# Side-chain changes in a minibinder against an MmcQ/YjbR family DNA-binding protein

The target is a DNA-binding protein of the MmcQ/YjbR family, from Bacteroidota.

Target sequence: MNIEQIRAYCLSKKGTSESFPFDESTLVFKVLNKMFLLAPLSLWDKGEATITLKCDPDYTMELRATYQSIYAGPYVSNKHWNTICIYKGELKPEFIKDLIDHSYNMVVKGMTKKMQEQLKNISNF

Starting binder sequence: MSFSSEELAEARRKMEEAVKEVVERAKREGWSEEELKKQLFAVGFRLIEKYGAEEDYKEILRRYR

Here is the predicted structure of the unmutated complex.
Amino acid sequence: MNIEQIRAYCLSKKGTSESFPFDESTLVFKVLNKMFLLAPLSLWDKGEATITLKCDPDYTMELRATYQSIYAGPYVSNKHWNTICIYKGELKPEFIKDLIDHSYNMVVKGMTKKMQEQLKNISNF
Amino acid sequence: MSFSSEELAEARRKMEEAVKEVVERAKREGWSEEELKKQLFAVGFRLIEKYGAEEDYKEILRRYR
């Protein structure tokens, strides 16, 4: 998967937006302003494509035990955020999309009922 | 997530204090520019994850560049 495919997939989901909240090269996708994917574009430019995704803590432990390309995101909560080394080729694109879906759904699940209802009322454009 | 304007003001004050502390520690302890960037990212991630006020965070960062 390339960065444009990641971007298109993320933005196809309801209530998403993109920004650079930390610096000029860390691309972040959000649902209703809650982060669900981080992509350090400078690493993508160097051929070291990674993304950082939110994940259920129990599933996080299972993923890290199963895949060499999945480890704790640096400088983030190590129980809830995984870094996926896409560039290593271990994970198929379909599985990466499943992990993106999981992150998006985890963030939505953590929202208030009011915010979840707000999200349901947003039309996909 | 929607915060009241008073809650957003408090979030902005906490963000500013946290960033200032990191920058002051960097000066006291003689951190490299790379170490400062890593510590600012760690603080920024926690603050944006908690408060979601990224535009306020970006404005605060501009003051320290």

All structures here are computed models, and every binding outcome is a prediction drawn from them rather than a measurement.

## Trial 1: A42R

Binder Ala42, in helix 2, rests against target Tyr75, and the change gives it a long, positively charged side chain. Variant A42R is predicted to be affinity-preserving. Arg42 only grazes Tyr75, so its extra length and charge seem to find nothing useful here. The starting design remains the incumbent, meaning the best design so far.

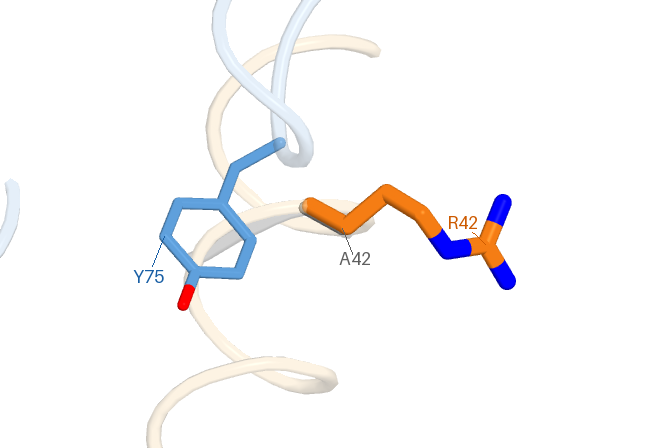
A42R beside target Tyr75, with the old side chain in gray, the new one in orange and target residues in blue. Only one of the repeated predictions is pictured each time, with dashes for its possible hydrogen bonds; some don't hold up in repeat predictions, and the text doesn't count them.

## Trial 2: E49Q

Binder Glu49, further along helix 2, hydrogen bonds to target Trp81. Glutamine keeps its shape and removes its charge. The E49Q form is expected to grip the target about as tightly as the incumbent.

Gln49 makes a backbone hydrogen bond with target Lys34, and it both lies against target Met35 and hydrogen bonds to that residue's backbone. One set of polar contacts apparently substitutes for another. Glu49 stays.

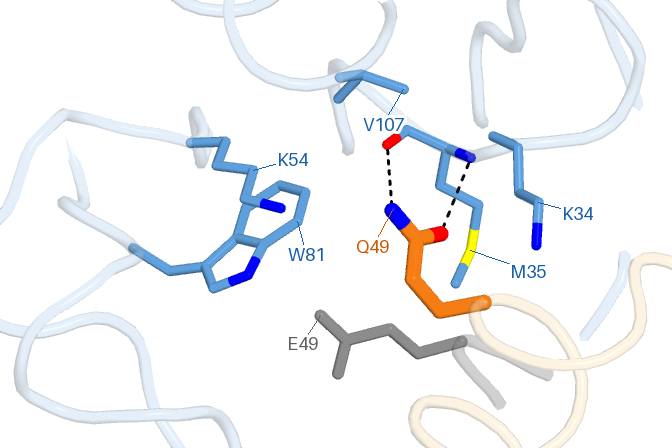
E49Q with target Lys34, Met35, Lys54, Trp81 and Val107.

## Trial 3: F45M

Binder Phe45, in helix 2, sits in a hydrophobic patch formed by target Phe22, Met35, Leu38, Val76 and Trp81. From the prediction, it seems that F45M is unfavorable to binding when placed in the incumbent.

The variant cannot be positioned reliably on the target, so its contacts are unknown. Methionine is also hydrophobic, but a slim, flexible chain probably fills this patch less well than a broad ring. Phe45 is kept.

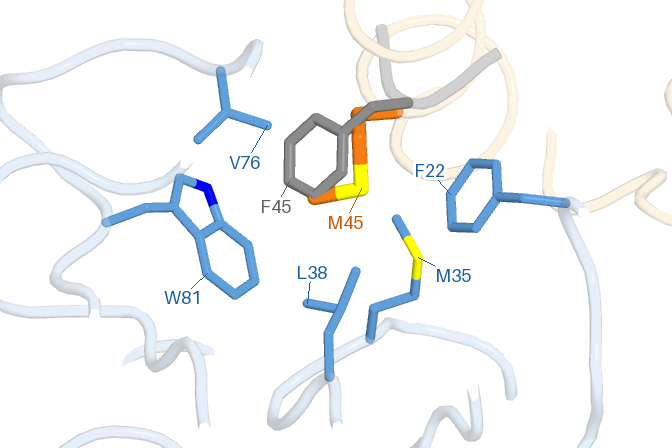
F45M with target Phe22, Met35, Leu38, Val76 and Trp81.

## Trial 4: E54Y

Binder Glu54, in helix 3, hydrogen bonds to target Ser19, touches Pro21 and forms a salt bridge with Lys30. Owing to E54Y, the modeled complex strengthens.

Tyr54 lies against target Asn33 and hydrogen bonds to it. Binder Phe3 now reaches Asn33 too, and backbone-to-backbone hydrogen bonds join binder Ala53 to target Asn33 and binder Tyr57 to target Pro21. These gains plausibly outweigh the lost salt bridge and the loss of binder Ala42's contact with target Tyr75. The E54Y variant becomes the incumbent.

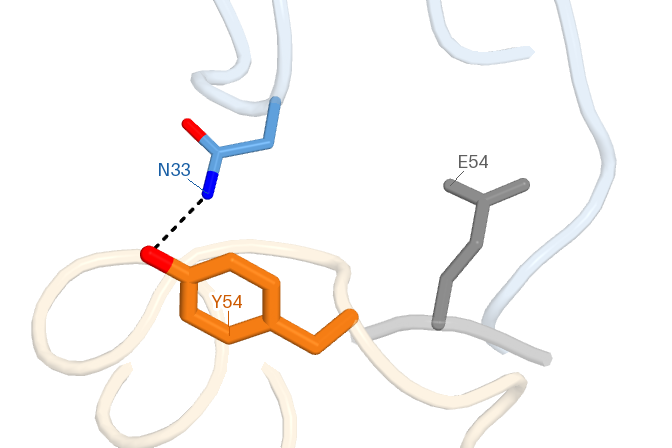
E54Y with target Asn33, the old binder laid onto the new pose.

## Trial 5: G52L

Binder Gly52, in the loop between helices 2 and 3, only brushes target Asn33 and Lys34. The G52L variant shows greatly reduced predicted binding.

Leu52 contacts target Lys34 and Met115, and binder Tyr57 meets target Phe22. However, target Asn33 loses its contact with binder Phe3 and its hydrogen bond with Tyr54. With the neighboring residues as they are, added bulk may disturb the arrangement around Asn33. The change is dropped.

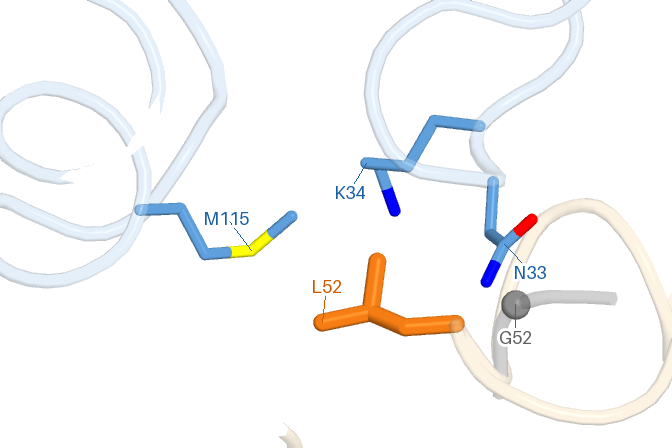
G52L with target Asn33, Lys34 and Met115.

## Trial 6: F3S/G52D/Y57F

Binder Phe3, near the N-terminus, leans on target Asn33. Binder Gly52 skims target Asn33 and Lys34, while Tyr57 in helix 3 shares a backbone hydrogen bond with target Pro21. Predicted affinity after F3S/G52D/Y57F is sharply reduced.

No dependable bound structure emerges. Removing a ring, putting a charge in the loop and deleting a hydroxyl could each contribute, and this trial cannot separate them. None is carried forward.

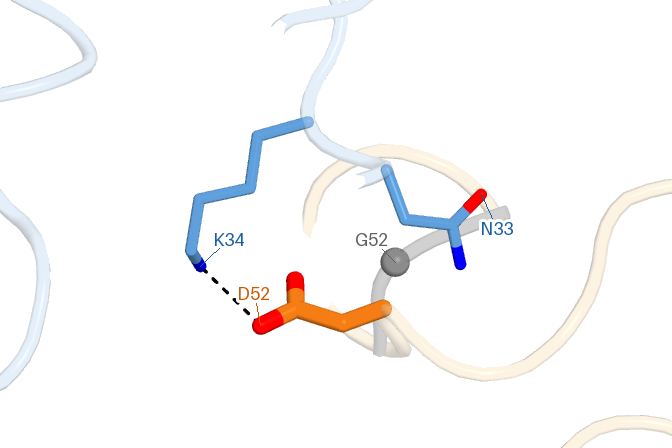
The G52D change with target Asn33 and Lys34.

## Trial 7: M1S

Binder Met1, at the tip of the N-terminal loop, lies against target Leu32. Variant M1S is computed to be affinity-enhancing. Ser1 hardly reaches Leu32 and no new interaction appears, so the contacts do not explain the gain. M1S joins E54Y in the incumbent.

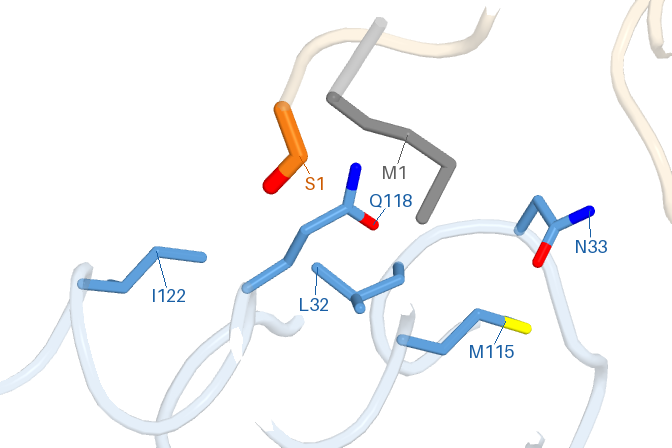
M1S with target Leu32, Asn33, Met115, Gln118 and Ile122.

## Trial 8: G52D

Binder Gly52, still in faint contact with target Asn33 and Lys34, now becomes aspartate with no accompanying change. The G52D form is predicted to grip the target less tightly.

Asp52 settles against target Lys34 in a salt bridge, and the binder shifts. Binder Phe41 gains target Leu38 and Val76, and Tyr54 gains target Pro21. Meanwhile binder Phe3 leaves target Asn33, Ile48 leaves target Pro21, and Glu49 loses a backbone hydrogen bond with Lys34. The charge pair apparently does not pay for the rearrangement, and the incumbent stands.

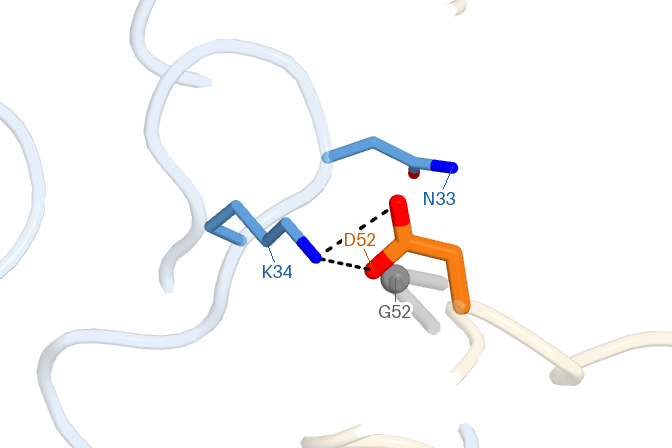
G52D with target Asn33 and Lys34.

## Trial 9: G52L

Leucine again replaces binder Gly52 beside target Asn33 and Lys34, this time with Ser1 present. In this incumbent, G52L seems strongly unfavorable to predicted binding.

Leu52 touches Lys34, but binder Glu49 and Lys50 lose their backbone hydrogen bonds with that residue, and Phe3 parts from Asn33. As with aspartate, a side chain added here on its own appears to cost the surrounding contacts more than it contributes. The incumbent is unchanged.

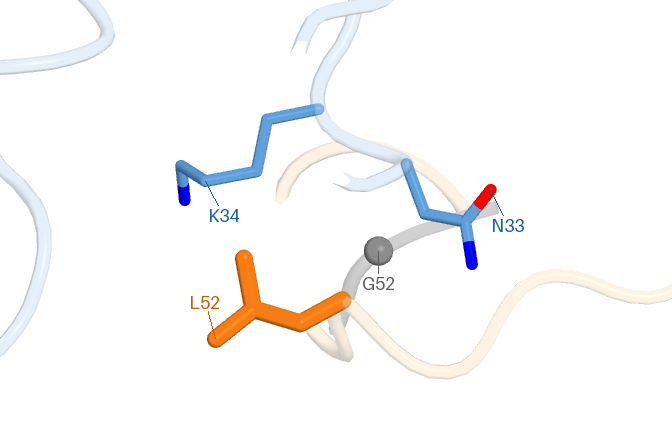
G52L with target Asn33 and Lys34.

## Trial 10: A53L

Binder Ala53, in the same loop, hydrogen bonds through its backbone to the backbone of target Asn33. Owing to A53L, the modeled complex weakens considerably.

Leu53 has no lasting contact with the target, and the binder moves. Binder Phe41 gains target Leu38, and Tyr54 gains target Lys30 and Met35. Lost are the contacts of binder Phe3 with target Asn33 and Ile48 with target Pro21, along with Glu49's backbone bond to target Lys34. The likely problem is that backbone bonds are given up without enough in return. The change is not kept.

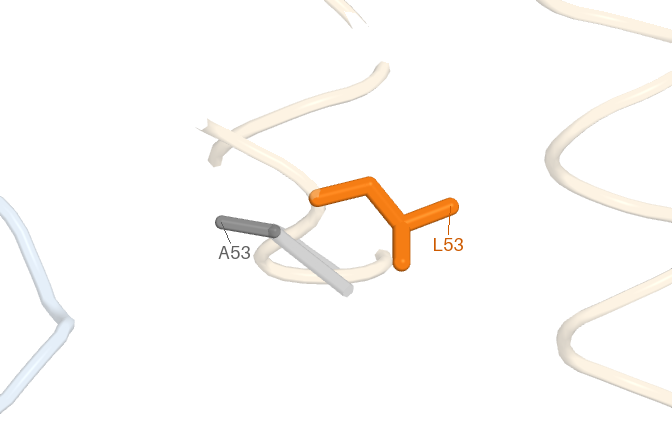
A53L, with the old binder laid onto the new pose and no target residue close enough to be drawn.

## Trial 11: L47F/G52L/A53L

Binder Leu47, in helix 2, has no consistent target contact. In the loop, Gly52 grazes target Asn33 and Lys34, and Ala53 holds its backbone bond with Asn33. The L47F/G52L/A53L variant shows greatly improved predicted binding.

Leu52 rests on Lys34, while neither Phe47 nor Leu53 steadily touches the target. The binder repositions, and its Lys37 now lies against target Asp23 in a salt bridge and hydrogen bonds to target Ser25. Binder Phe3, Ile48 and Glu49 lose the same contacts as in trial 10, so those losses are evidently affordable.

Each loop leucine alone is strongly unfavorable in the predictions, which suggests that the changes cooperate. Phe47 may alter the binder's internal packing to accommodate the bulkier loop, but it is not tested alone and no single change can take the credit. All three enter the incumbent.

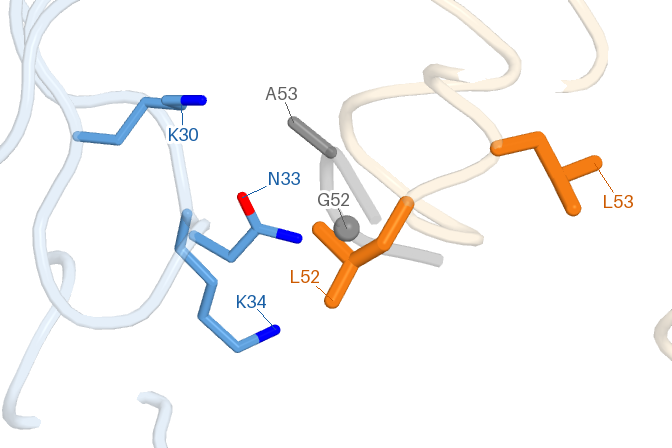
G52L and A53L with target Lys30, Asn33 and Lys34.

## Trial 12: Y54E

Binder Tyr54 now contacts target Pro21, Lys30 and Asn33, and hydrogen bonds to the Asn33 backbone. The change restores the starting glutamate. Computed affinity after Y54E is reduced.

Glu54 touches Pro21 and recovers its hydrogen bond to target Ser19 and its salt bridge with Lys30, while binder Lys37 loses its bond to target Ser25. This agrees with trial 4: a broad ring with a polar tip seems to suit the surface better than a carboxylate. Tyr54 stays.

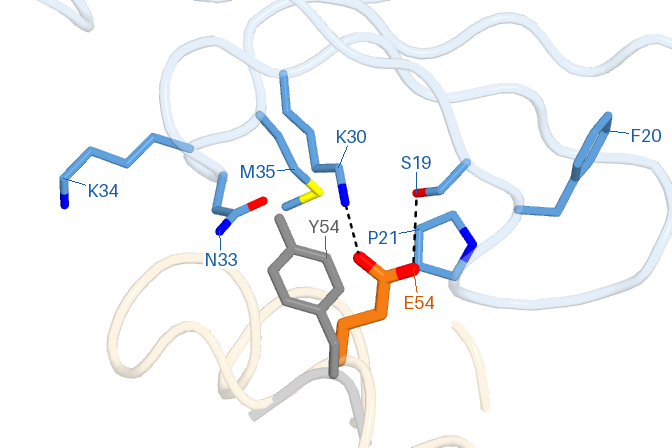
Y54E with target Ser19, Phe20, Pro21, Lys30, Asn33, Lys34 and Met35.

## Trial 13: K37R

Binder Lys37, in helix 2, sits against target Asp23 in a salt bridge and hydrogen bonds to target Ser25. Variant K37R is predicted to be affinity-preserving. Arg37 retains only the salt bridge, which suggests that the positive charge matters more than the exact shape carrying it. The incumbent keeps Lys37.

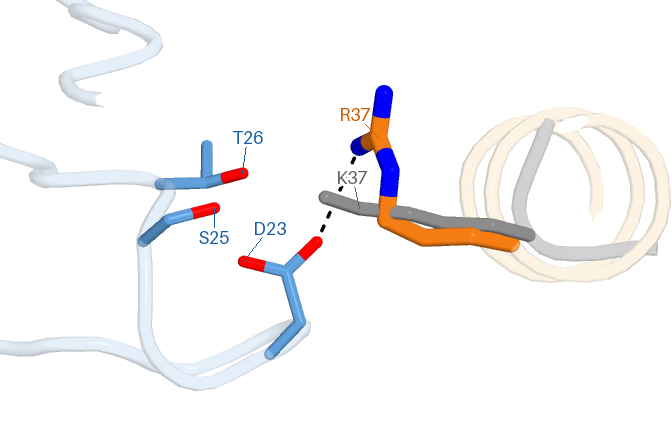
K37R with target Asp23, Ser25 and Thr26.

## Trial 14: L52I

Binder Leu52 rests on target Lys34, and isoleucine offers the same size with different branching. The L52I form is expected to grip the target less tightly.

Ile52 still contacts Lys34, so the contacts leave the difference unexplained. A branch next to the backbone may fit this loop's conformation less comfortably. Leu52 is retained.

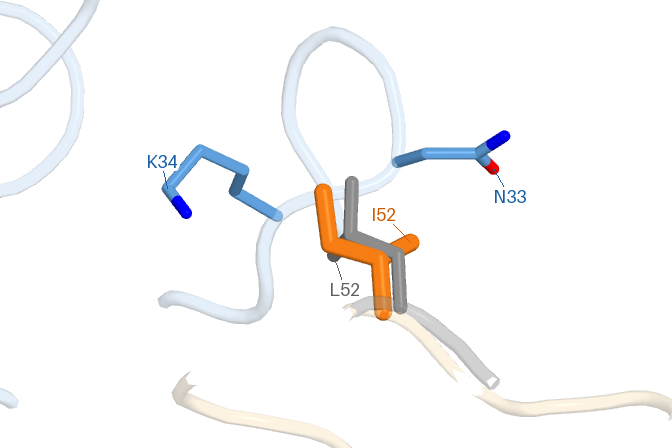
L52I with target Asn33 and Lys34.

## Trial 15: G44A/I48N/E49V

All these positions lie in binder helix 2. Gly44 just reaches target Phe22, and Ile48 lies on target Phe22 and Met35. Glu49 pairs with the charge of target Lys54, and both touches and hydrogen bonds to target Trp81. In the model, G44A/I48N/E49V seems strongly unfavorable to binding.

Ala44 and Asn48 contact Phe22, and Val49 contacts Met35 and Trp81. Binder Phe41 gains target Thr26 and Tyr54 gains target Phe22 and Met35, but Lys37 lets go of target Asp23 and Ser25. A polar amide on a hydrophobic patch and the loss of Glu49's polar bonds are both plausible costs, though the blame cannot be divided. The incumbent stands.

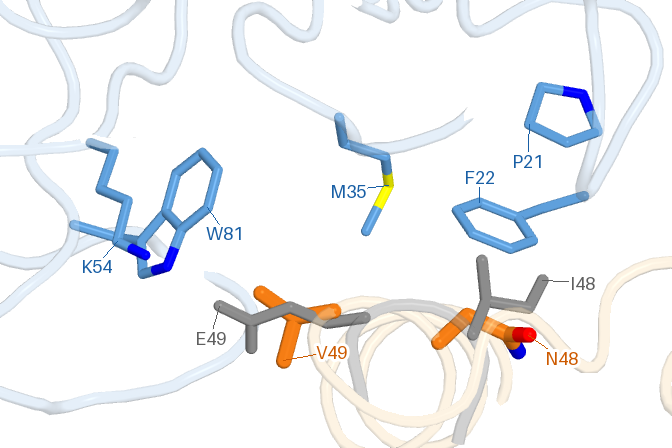
I48N and E49V with target Pro21, Phe22, Met35, Lys54 and Trp81.

## Trial 16: K58R

Binder Lys58, in helix 3, touches target Pro21 in the starting design but has no stable partner on the target in the incumbent. With K58R, the modeled complex holds about as firmly as before.

Arg58 also stays clear of the target. Binder Lys37 loses its contacts with target Asp23 and Ser25 at no evident cost, so those contacts alone are unlikely to explain trial 11. Lys58 stays.

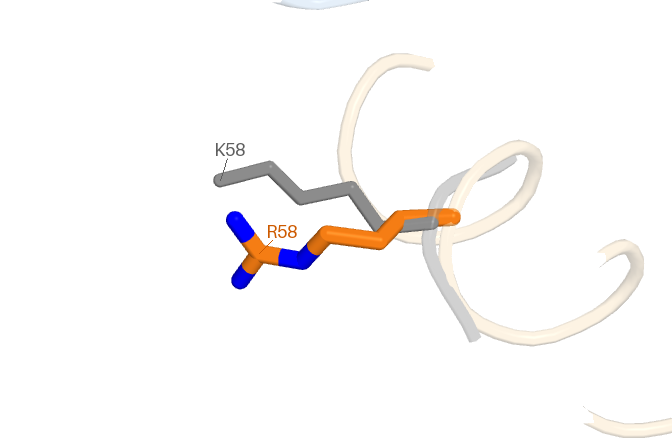
K58R, with no target residue close enough to be drawn.

## The best design and what the target wants

The best design is the trial 11 variant, which differs from the start by M1S/L47F/G52L/A53L/E54Y and is predicted to bind far better.

Final binder sequence: SSFSSEELAEARRKMEEAVKEVVERAKREGWSEEELKKQLFAVGFRFIEKYLLYEDYKEILRRYR

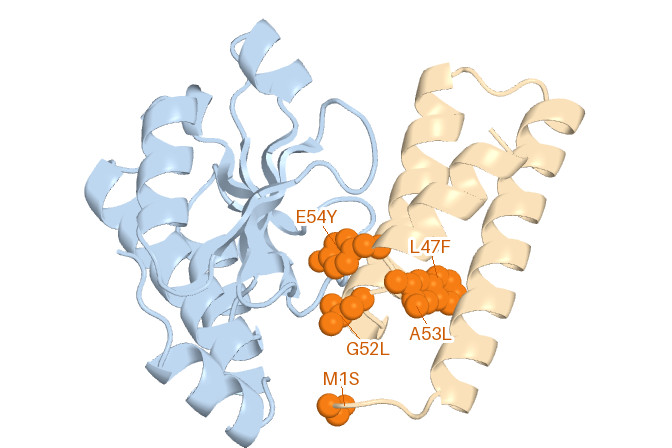
The whole final complex, with the target in pale blue, the binder in pale orange and the side chains that differ from the start as orange spheres.

The predictions favor a hydrophobic face on binder helix 2, where Phe41, Phe45 and Ile48 together cover target Phe22, Met35, Leu38, Tyr75, Val76 and Trp81. Phenylalanine is preferred to methionine at position 45. Binder Lys38 and Ala42 flank target Tyr75, and binder Tyr57 adds to the cover on target Phe22.

Around that core, the models favor tyrosine over glutamate at binder position 54, near target Pro21, Lys30 and Asn33. Position 49 accepts a hydrogen-bonding glutamate or, in the starting design, glutamine. Position 37 accepts either lysine or arginine opposite target Asp23. Serine is preferred to methionine at position 1 for unclear reasons, and arginine at 42 or 58 adds nothing.

The binder loop facing target Asn33 and Lys34 is best treated as a unit, with Leu52 and Leu53 favored together alongside Phe47. The predictions argue against enlarging either loop residue alone, against isoleucine in place of Leu52, and against a combined change that makes position 48 polar while stripping position 49 of its polar group.